Antibody Fv variants against an ArsR family transcriptional regulator

The target is a transcriptional regulator of the ArsR family, with the sequence: MTVIPALTPDQLSLLADAFRLLGDPTRLRIVMHCMDGPRSVGAIACELGLSQPLVSHHLRLLRTARLLRAVRQARHVFYTVSDHHISHMIADLAAHMAEKTTDQDAAQHP

The starting Fv, numbered sequentially along each chain, is: VH: QVQLVQSGAEVKKPGASVKVSCKASGYNFTLFYIHWVRQAPGQGLEWMGYIWPRNGTTKYNEKFKGKATMTSDTSASTAYMELSSLRSDDTAVYYCARTLLVDNPFRYWGQGTTVTVSS VL: DIVMTQSPSTLSASVGDRVTITCKASQSIDNRLAWYQQKPGKAPKLLISDASILKSGVPSRFSGSGSGTEFTLTISSLQPDDFATYFCQQYRYLPLTFGQGTKLEIK

Computed backbone of the complex, before any changes:
Amino acid sequence: MTVIPALTPDQLSLLADAFRLLGDPTRLRIVMHCMDGPRSVGAIACELGLSQPLVSHHLRLLRTARLLRAVRQARHVFYTVSDHHISHMIADLAAHMAEKTTDQDAAQHP
Amino acid sequence: QVQLVQSGAEVKKPGASVKVSCKASGYNFTLFYIHWVRQAPGQGLEWMGYIWPRNGTTKYNEKFKGKATMTSDTSASTAYMELSSLRSDDTAVYYCARTLLVDNPFRYWGQGTTVTVSS
Amino acid sequence: DIVMTQSPSTLSASVGDRVTITCKASQSIDNRLAWYQQKPGKAPKLLISDASILKSGVPSRFSGSGSGTEFTLTISSLQPDDFATYFCQQYRYLPLTFGQGTKLEIK
């Protein structure tokens, strides 16, 4: 039997904020890029075609919401996903969406 | 420090089977797909299929159905690929590779496992 | 299956040369094309994804272009470390498929 945790109003608000932040396509791309492996601001900006100031802004929001965490290594800061619950949720939804797209592509095979 | 460390080289006779392992470290093993790619001597790369360790789902390139069997052991953070009924043209280097999505390019690779099938 | 055809199969060049390797897909793959470098006895190394996106840590002398069915990898000024075999790969459709490779040799 699966029991959904009881949340306080403050905890529910924090959860809703996390979903709001993930609802932005640019922030979602950044999170997923960091799920693939630890990434610096420069690597994210380069590989996603975004400016470093924009990436830094989104990383600050994601770090404050504890969706990402920063790890300092020598003179560089790398970002990775904070916990496995978030990673699994995003991975499951991404896999679901890819299955729907693949089905649509196959159906449009004239 | 994502690492994929594969098992050592194998020499087999025709008709035998071989099981290649790919041990993952530095990341959450169940989150990512493990692909297998082969490279025959002096030749290009061929995608063989993937496994998603989260639920064991596999997809095989039709060319390798019946030849390859992909499995994983989440407690050991290890993916396996077994090749059956070996023939000399199965001689190749076999790589594992990790991706977040099925249709991603391969950023993280194992070092490769050489399988030699000789008469 | 999408057939990926590279040209040339072998390319001889000198340090400092500008080289171009071409990859052609048998049907449109949009921009879902990667380039890899492989040295003997080593796994392939991802250089470029989405036809033109240089991966971090890859020297800026590497560039990629193209979309649809024709793609190019360019090395603007060849360095000794660049002598290797290069592969393209499409990831728009399953099965994932690779070009046959281009061996870049010292002249």

All structures and binding effects described here come from computation rather than experiment.

The first trial makes light Ile53→Arg in CDR-L2, and predicted affinity falls sharply. Ile53 rests against Glu47 in a target helix. An arginine might be expected to pair with that carboxylate, but the variant cannot be placed reliably on the target. The position may suit a compact nonpolar side chain better than a long, charged one.

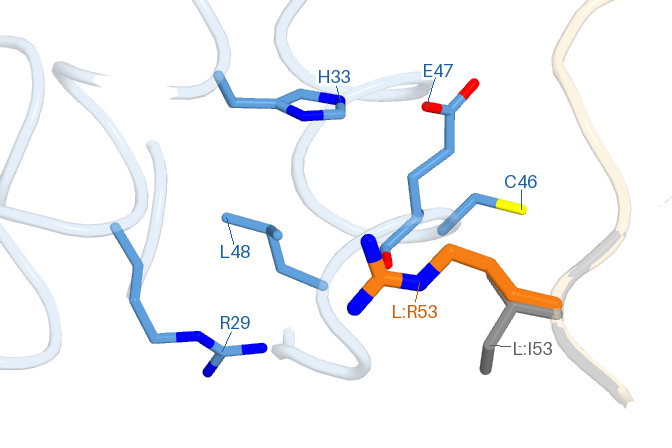
Light Ile53→Arg near target Cys46, Glu47 and Leu48, with the old side chain gray, the new one orange and target residues blue. Here and below, any dashes link polar atoms that lie close in one sampled model; the text counts only contacts that most of the models share.

Heavy Leu31→Thr/Arg54→Ala, spanning CDR-H1 and CDR-H2, is predicted to be severely damaging. In the starting design, Leu31 lies against target Ser87 and His88, while Arg54 meets His88 and forms a salt bridge with target Asp92. No dependable bound structure emerges for the variant. Alanine cannot make that bridge and threonine offers less nonpolar surface, so either mutation could be responsible.

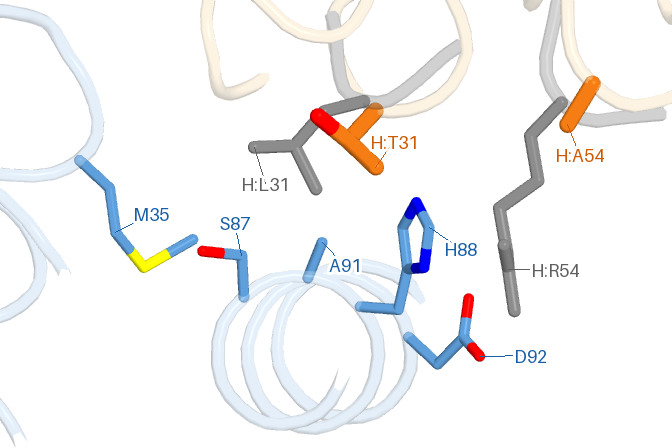
Heavy Leu31→Thr/Arg54→Ala with target Ser87, His88, Ala91 and Asp92.

In the same loops, heavy Phe32→Ala/Arg54→Tyr comes out far behind the start in the prediction. It removes the ring that covers target Met35 and Asp36, along with the charge that pairs with target Asp92, and the binding mode becomes uncertain. Both double mutants replace Arg54, which suggests that it matters, although neither tests it alone.

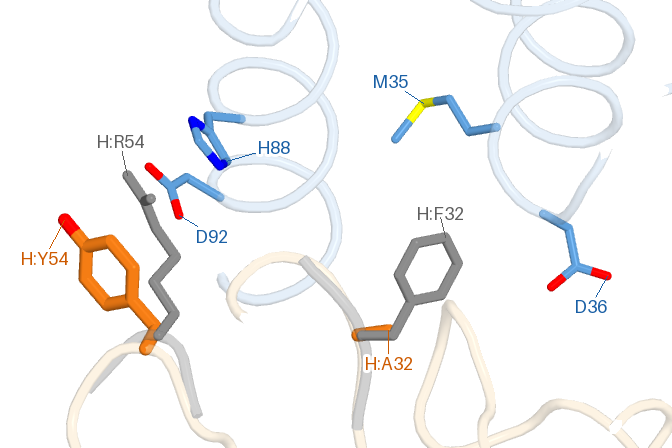
Heavy Phe32→Ala/Arg54→Tyr with target Met35, Asp36, His88 and Asp92.

With heavy Asn28→Asp/Thr30→Glu in CDR-H1, the modelled interface improves. Asn28 leans on target His84 and hydrogen-bonds to target His88, whereas Asp28 keeps the packing and hydrogen-bonds to both. Glu30, like the threonine before it, only grazes His88. Carboxylates are good acceptors for histidine NH groups, a plausible reason for the gain, though the mutations' shares cannot be separated. This variant becomes the current lead.

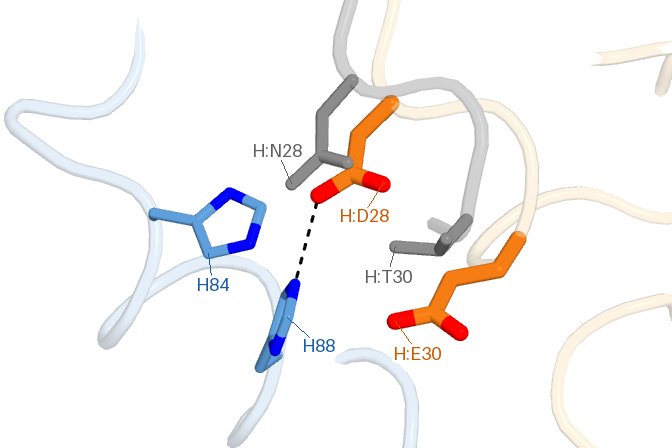
Heavy Asn28→Asp/Thr30→Glu beside target His84 and His88.

Heavy Phe32→His in CDR-H1 is predicted to be neutral. In the current lead the phenylalanine contacts target Met35; histidine instead hydrogen-bonds to that residue's backbone and sits against target Asp36. Elsewhere, heavy Trp52 gains contact with target Ala91, while light Ser56 loses its hydrogen bond to target Glu47. The changes appear to balance, and Phe32 is retained.

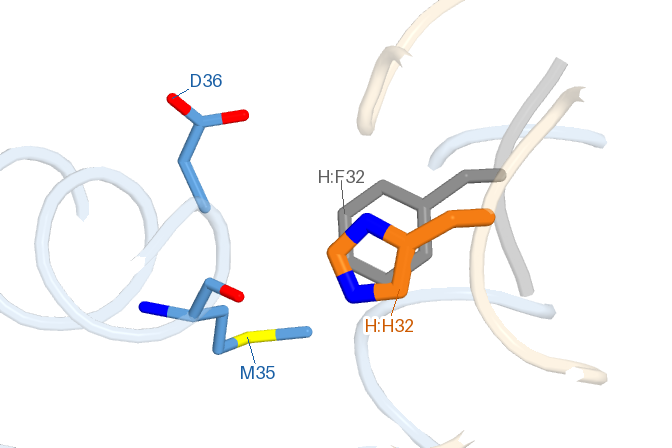
Heavy Phe32→His beside target Met35 and Asp36.

The next trial combines heavy Arg107→Lys/light Leu54→Pro, in CDR-H3 and CDR-L2, and predicted affinity falls. Lysine preserves both the salt bridge to target Glu47 and the close approach to the like charge of target Arg39. Leu54 brushes target Cys46 and Glu47, but proline brushes only Cys46, and light Ser56 no longer rests on target Ala43. Proline's constrained backbone may disturb CDR-L2, though the lysine could also contribute. Neither mutation is kept.

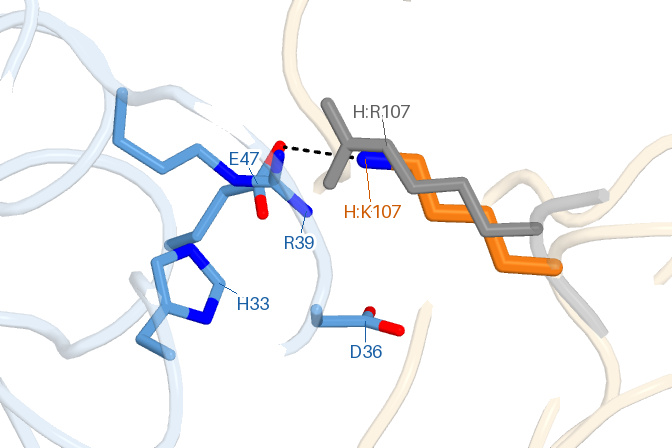
Heavy Arg107→Lys with target His33, Asp36, Arg39 and Glu47.

Heavy Tyr33→Thr in CDR-H1 is predicted to be strongly deleterious. The tyrosine makes only glancing contact with target Ala95, yet without it no convincing complex is obtained. Direct contacts do not explain so large an effect. The ring may instead support the neighbouring binding loops, and it stays in the design.

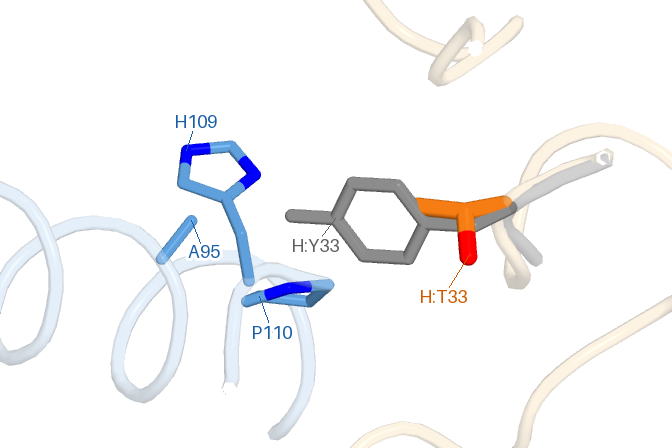
Heavy Tyr33→Thr with target Ala95, His109 and Pro110.

Light Lys55→Leu in CDR-L2 comes out ahead in the prediction. Lysine lies along target Glu47 and forms a salt bridge with it, whereas leucine scarcely reaches it, and the hydrogen bond from light Ser56 to Glu47 also disappears. These losses do not account for the gain, although exposed salt bridges often contribute little once the cost of shedding water is paid. Leu55 joins the current lead.

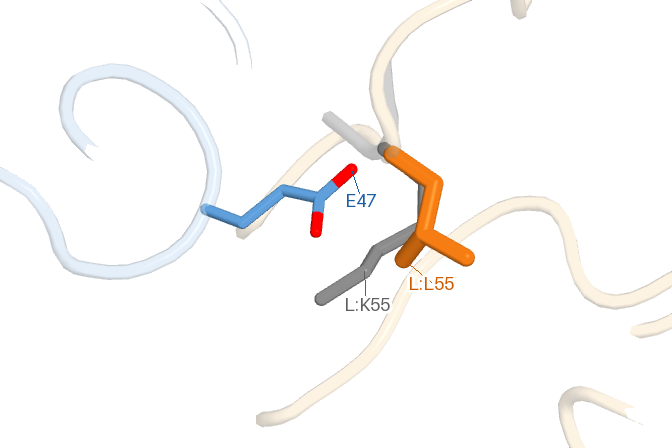
Light Lys55→Leu beside target Glu47.

Light Tyr93→Asn in CDR-L3 is predicted to be tolerated, with essentially no change. The tyrosine skims His109 in the target's C-terminal tail, and asparagine makes no consistent contact with the target. So marginal an interaction seems dispensable, but removing it brings no advantage, and Tyr93 remains.

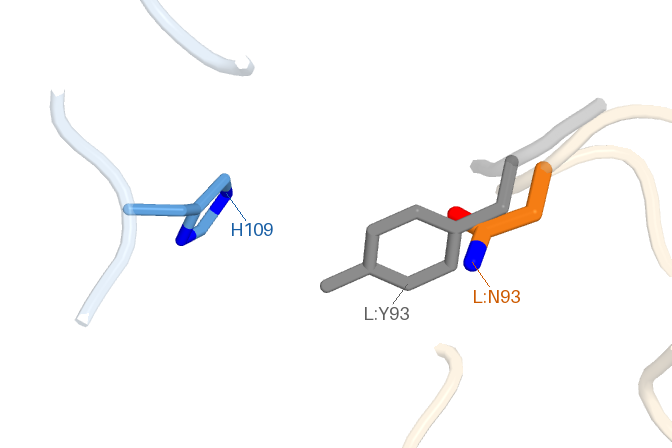
Light Tyr93→Asn beside target His109.

On making heavy Arg107→Trp in CDR-H3, the modelled interface deteriorates drastically. Arg107 lies against target Arg39 despite their shared charge, and forms a salt bridge with target Glu47. Tryptophan would relieve the repulsion, but the variant has no well-defined position on the target. Loss of the bridge, the bulk of the indole, or both probably outweigh that relief. Arginine is kept.

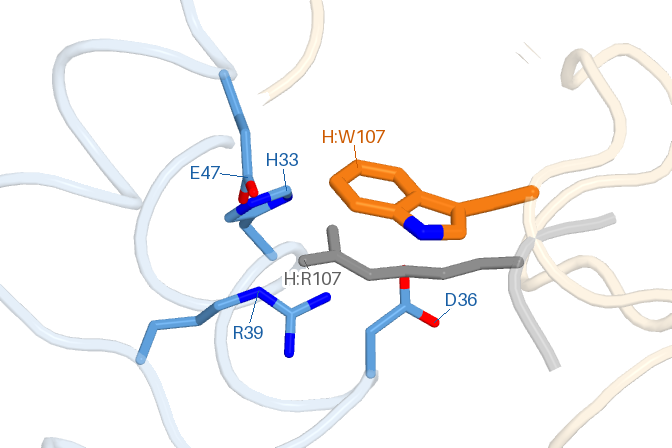
Heavy Arg107→Trp with target His33, Asp36, Arg39 and Glu47.

Heavy Asp28→Lys reverses a charge in CDR-H1, and predicted affinity falls steeply. In the current lead Asp28 hydrogen-bonds to target His88, while the lysine variant yields no trustworthy complex. Both asparagine and aspartate can accept a hydrogen bond and lysine's side chain cannot, so this site appears to prefer a short acceptor to a long cation. Asp28 stays.

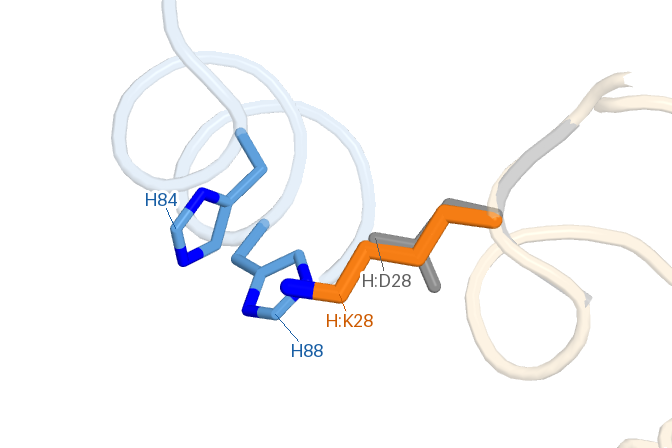
Heavy Asp28→Lys beside target His84 and His88.

Heavy Leu31→Ile, also in CDR-H1, is predicted to be beneficial. Both isomers sit on target Ser87, His88 and Ala91, and the differences appear nearby: heavy Glu30 now packs against His88, and heavy Arg54 hydrogen-bonds to it. Branching closer to the backbone may seat these loops more snugly on the target helix. Ile31 is carried forward.

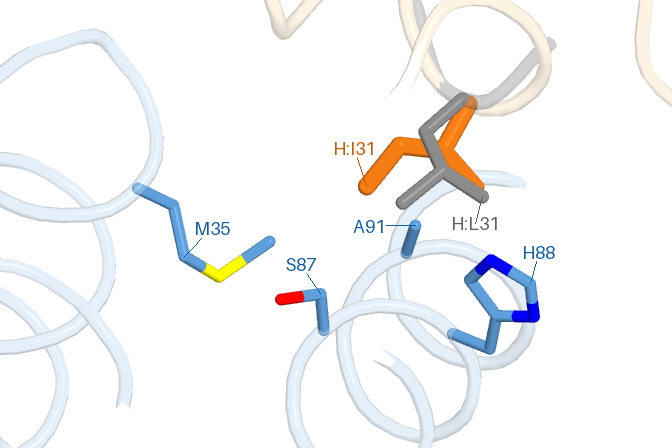
Heavy Leu31→Ile with target Met35, Ser87, His88 and Ala91.

At the same position, heavy Ile31→Asn comes out far behind the current lead in the prediction. Asparagine hydrogen-bonds to target Ser87 and still touches His88 and Ala91. However, heavy Arg54 loses its hydrogen bond to His88 and its packing against target Asp92, and heavy Leu101 parts from target Met32. A new polar bond seems a poor exchange for a nonpolar fit that supports the surrounding contacts, and isoleucine is retained.

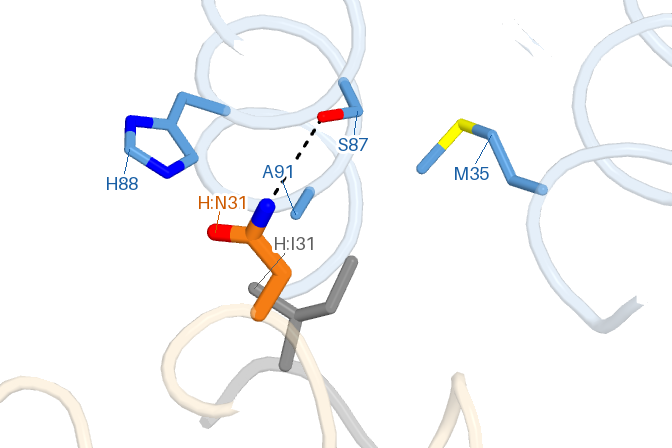
Heavy Ile31→Asn with target Met35, Ser87, His88 and Ala91.

With light Ser56→Phe in CDR-L2, predicted affinity rises. Serine touches target Ala43 and hydrogen-bonds through its backbone to target Glu47. Phenylalanine keeps that bond, which needs no hydroxyl, and spreads across target Gly42, Ala43, Cys46 and Glu47. The small side chains on this helix probably leave a shallow surface that a flat ring covers well. Phe56 enters the current lead.

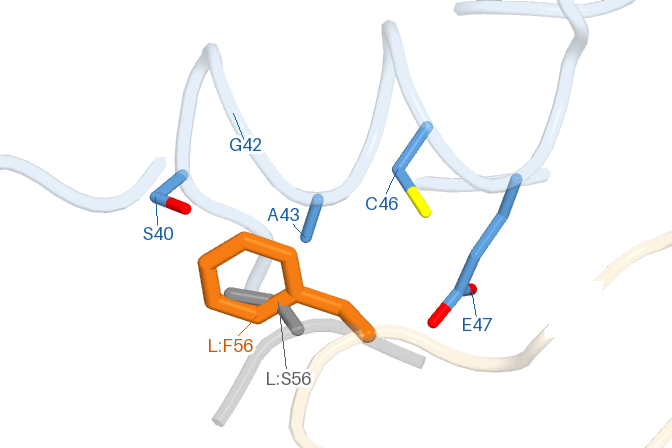
Light Ser56→Phe with target Gly42, Ala43, Cys46 and Glu47.

Heavy Glu30→His in CDR-H1 leaves predicted affinity about level. Histidine preserves the packing against target His88 and adds a hydrogen bond to it, but heavy Arg54 loses its own bond to that residue. One partner seems simply to replace another, and a negative charge appears unnecessary at this position. Glu30 is kept.

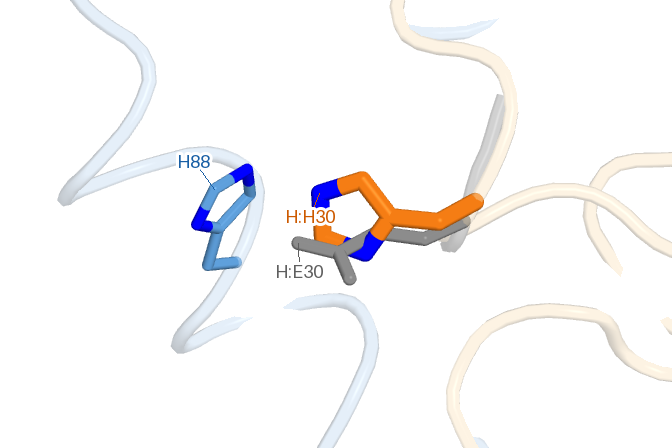
Heavy Glu30→His beside target His88.

The best design of the series carries heavy Asn28→Asp/Thr30→Glu/Leu31→Ile and light Lys55→Leu/Ser56→Phe. It comes out far ahead of the start in the prediction, with a confidently modelled interface. Its sequence is: VH: QVQLVQSGAEVKKPGASVKVSCKASGYDFEIFYIHWVRQAPGQGLEWMGYIWPRNGTTKYNEKFKGKATMTSDTSASTAYMELSSLRSDDTAVYYCARTLLVDNPFRYWGQGTTVTVSS VL: DIVMTQSPSTLSASVGDRVTITCKASQSIDNRLAWYQQKPGKAPKLLISDASILLFGVPSRFSGSGSGTEFTLTISSLQPDDFATYFCQQYRYLPLTFGQGTKLEIK

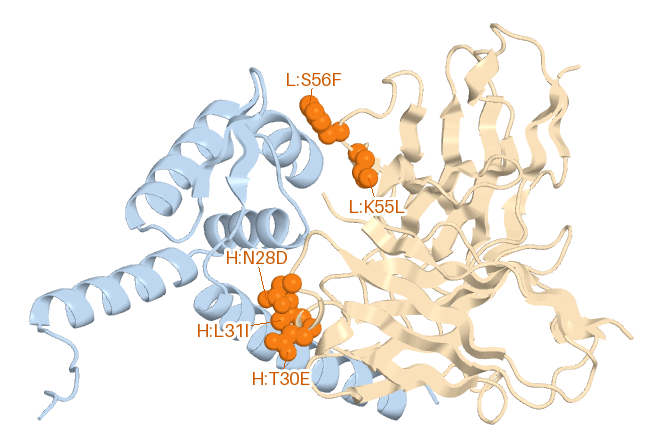
The final complex, with the target pale blue, the Fv pale orange and side chains that differ from the start as orange spheres.

The predictions favour a binder that engages several helical patches of this target. Along target His84 to Ala95, they favour a short hydrogen-bond acceptor at heavy 28 and a branched nonpolar residue at heavy 31, with isoleucine preferred to leucine. Heavy Arg54 links target His88 and Asp92, and heavy Trp52 covers target Ala95. Around target Met32, Met35 and Asp36, heavy Leu100 and Leu101 supply nonpolar packing, heavy Arg98 pairs with the aspartate, and either phenylalanine or histidine serves at heavy 32.

At target Gly42 to Glu47, the favoured arrangement is an aromatic ring at light 56, isoleucine at light 53, leucine rather than lysine at light 55, and arginine at heavy 107 as the charged partner of Glu47. Heavy Tyr108 and light Arg92 add polar contacts to target Arg39 and Asp105, respectively, though their importance is untested, as is that of heavy 52, 98, 100 and 101. Heavy 30 and light 93 allow some variation.

The predictions argue against lysine at heavy 28, asparagine at heavy 31, tryptophan at heavy 107 and arginine at light 53. They also discourage shrinking heavy Tyr33, despite its slight contact, and, less certainly, replacing heavy Arg54 or putting proline at light 54.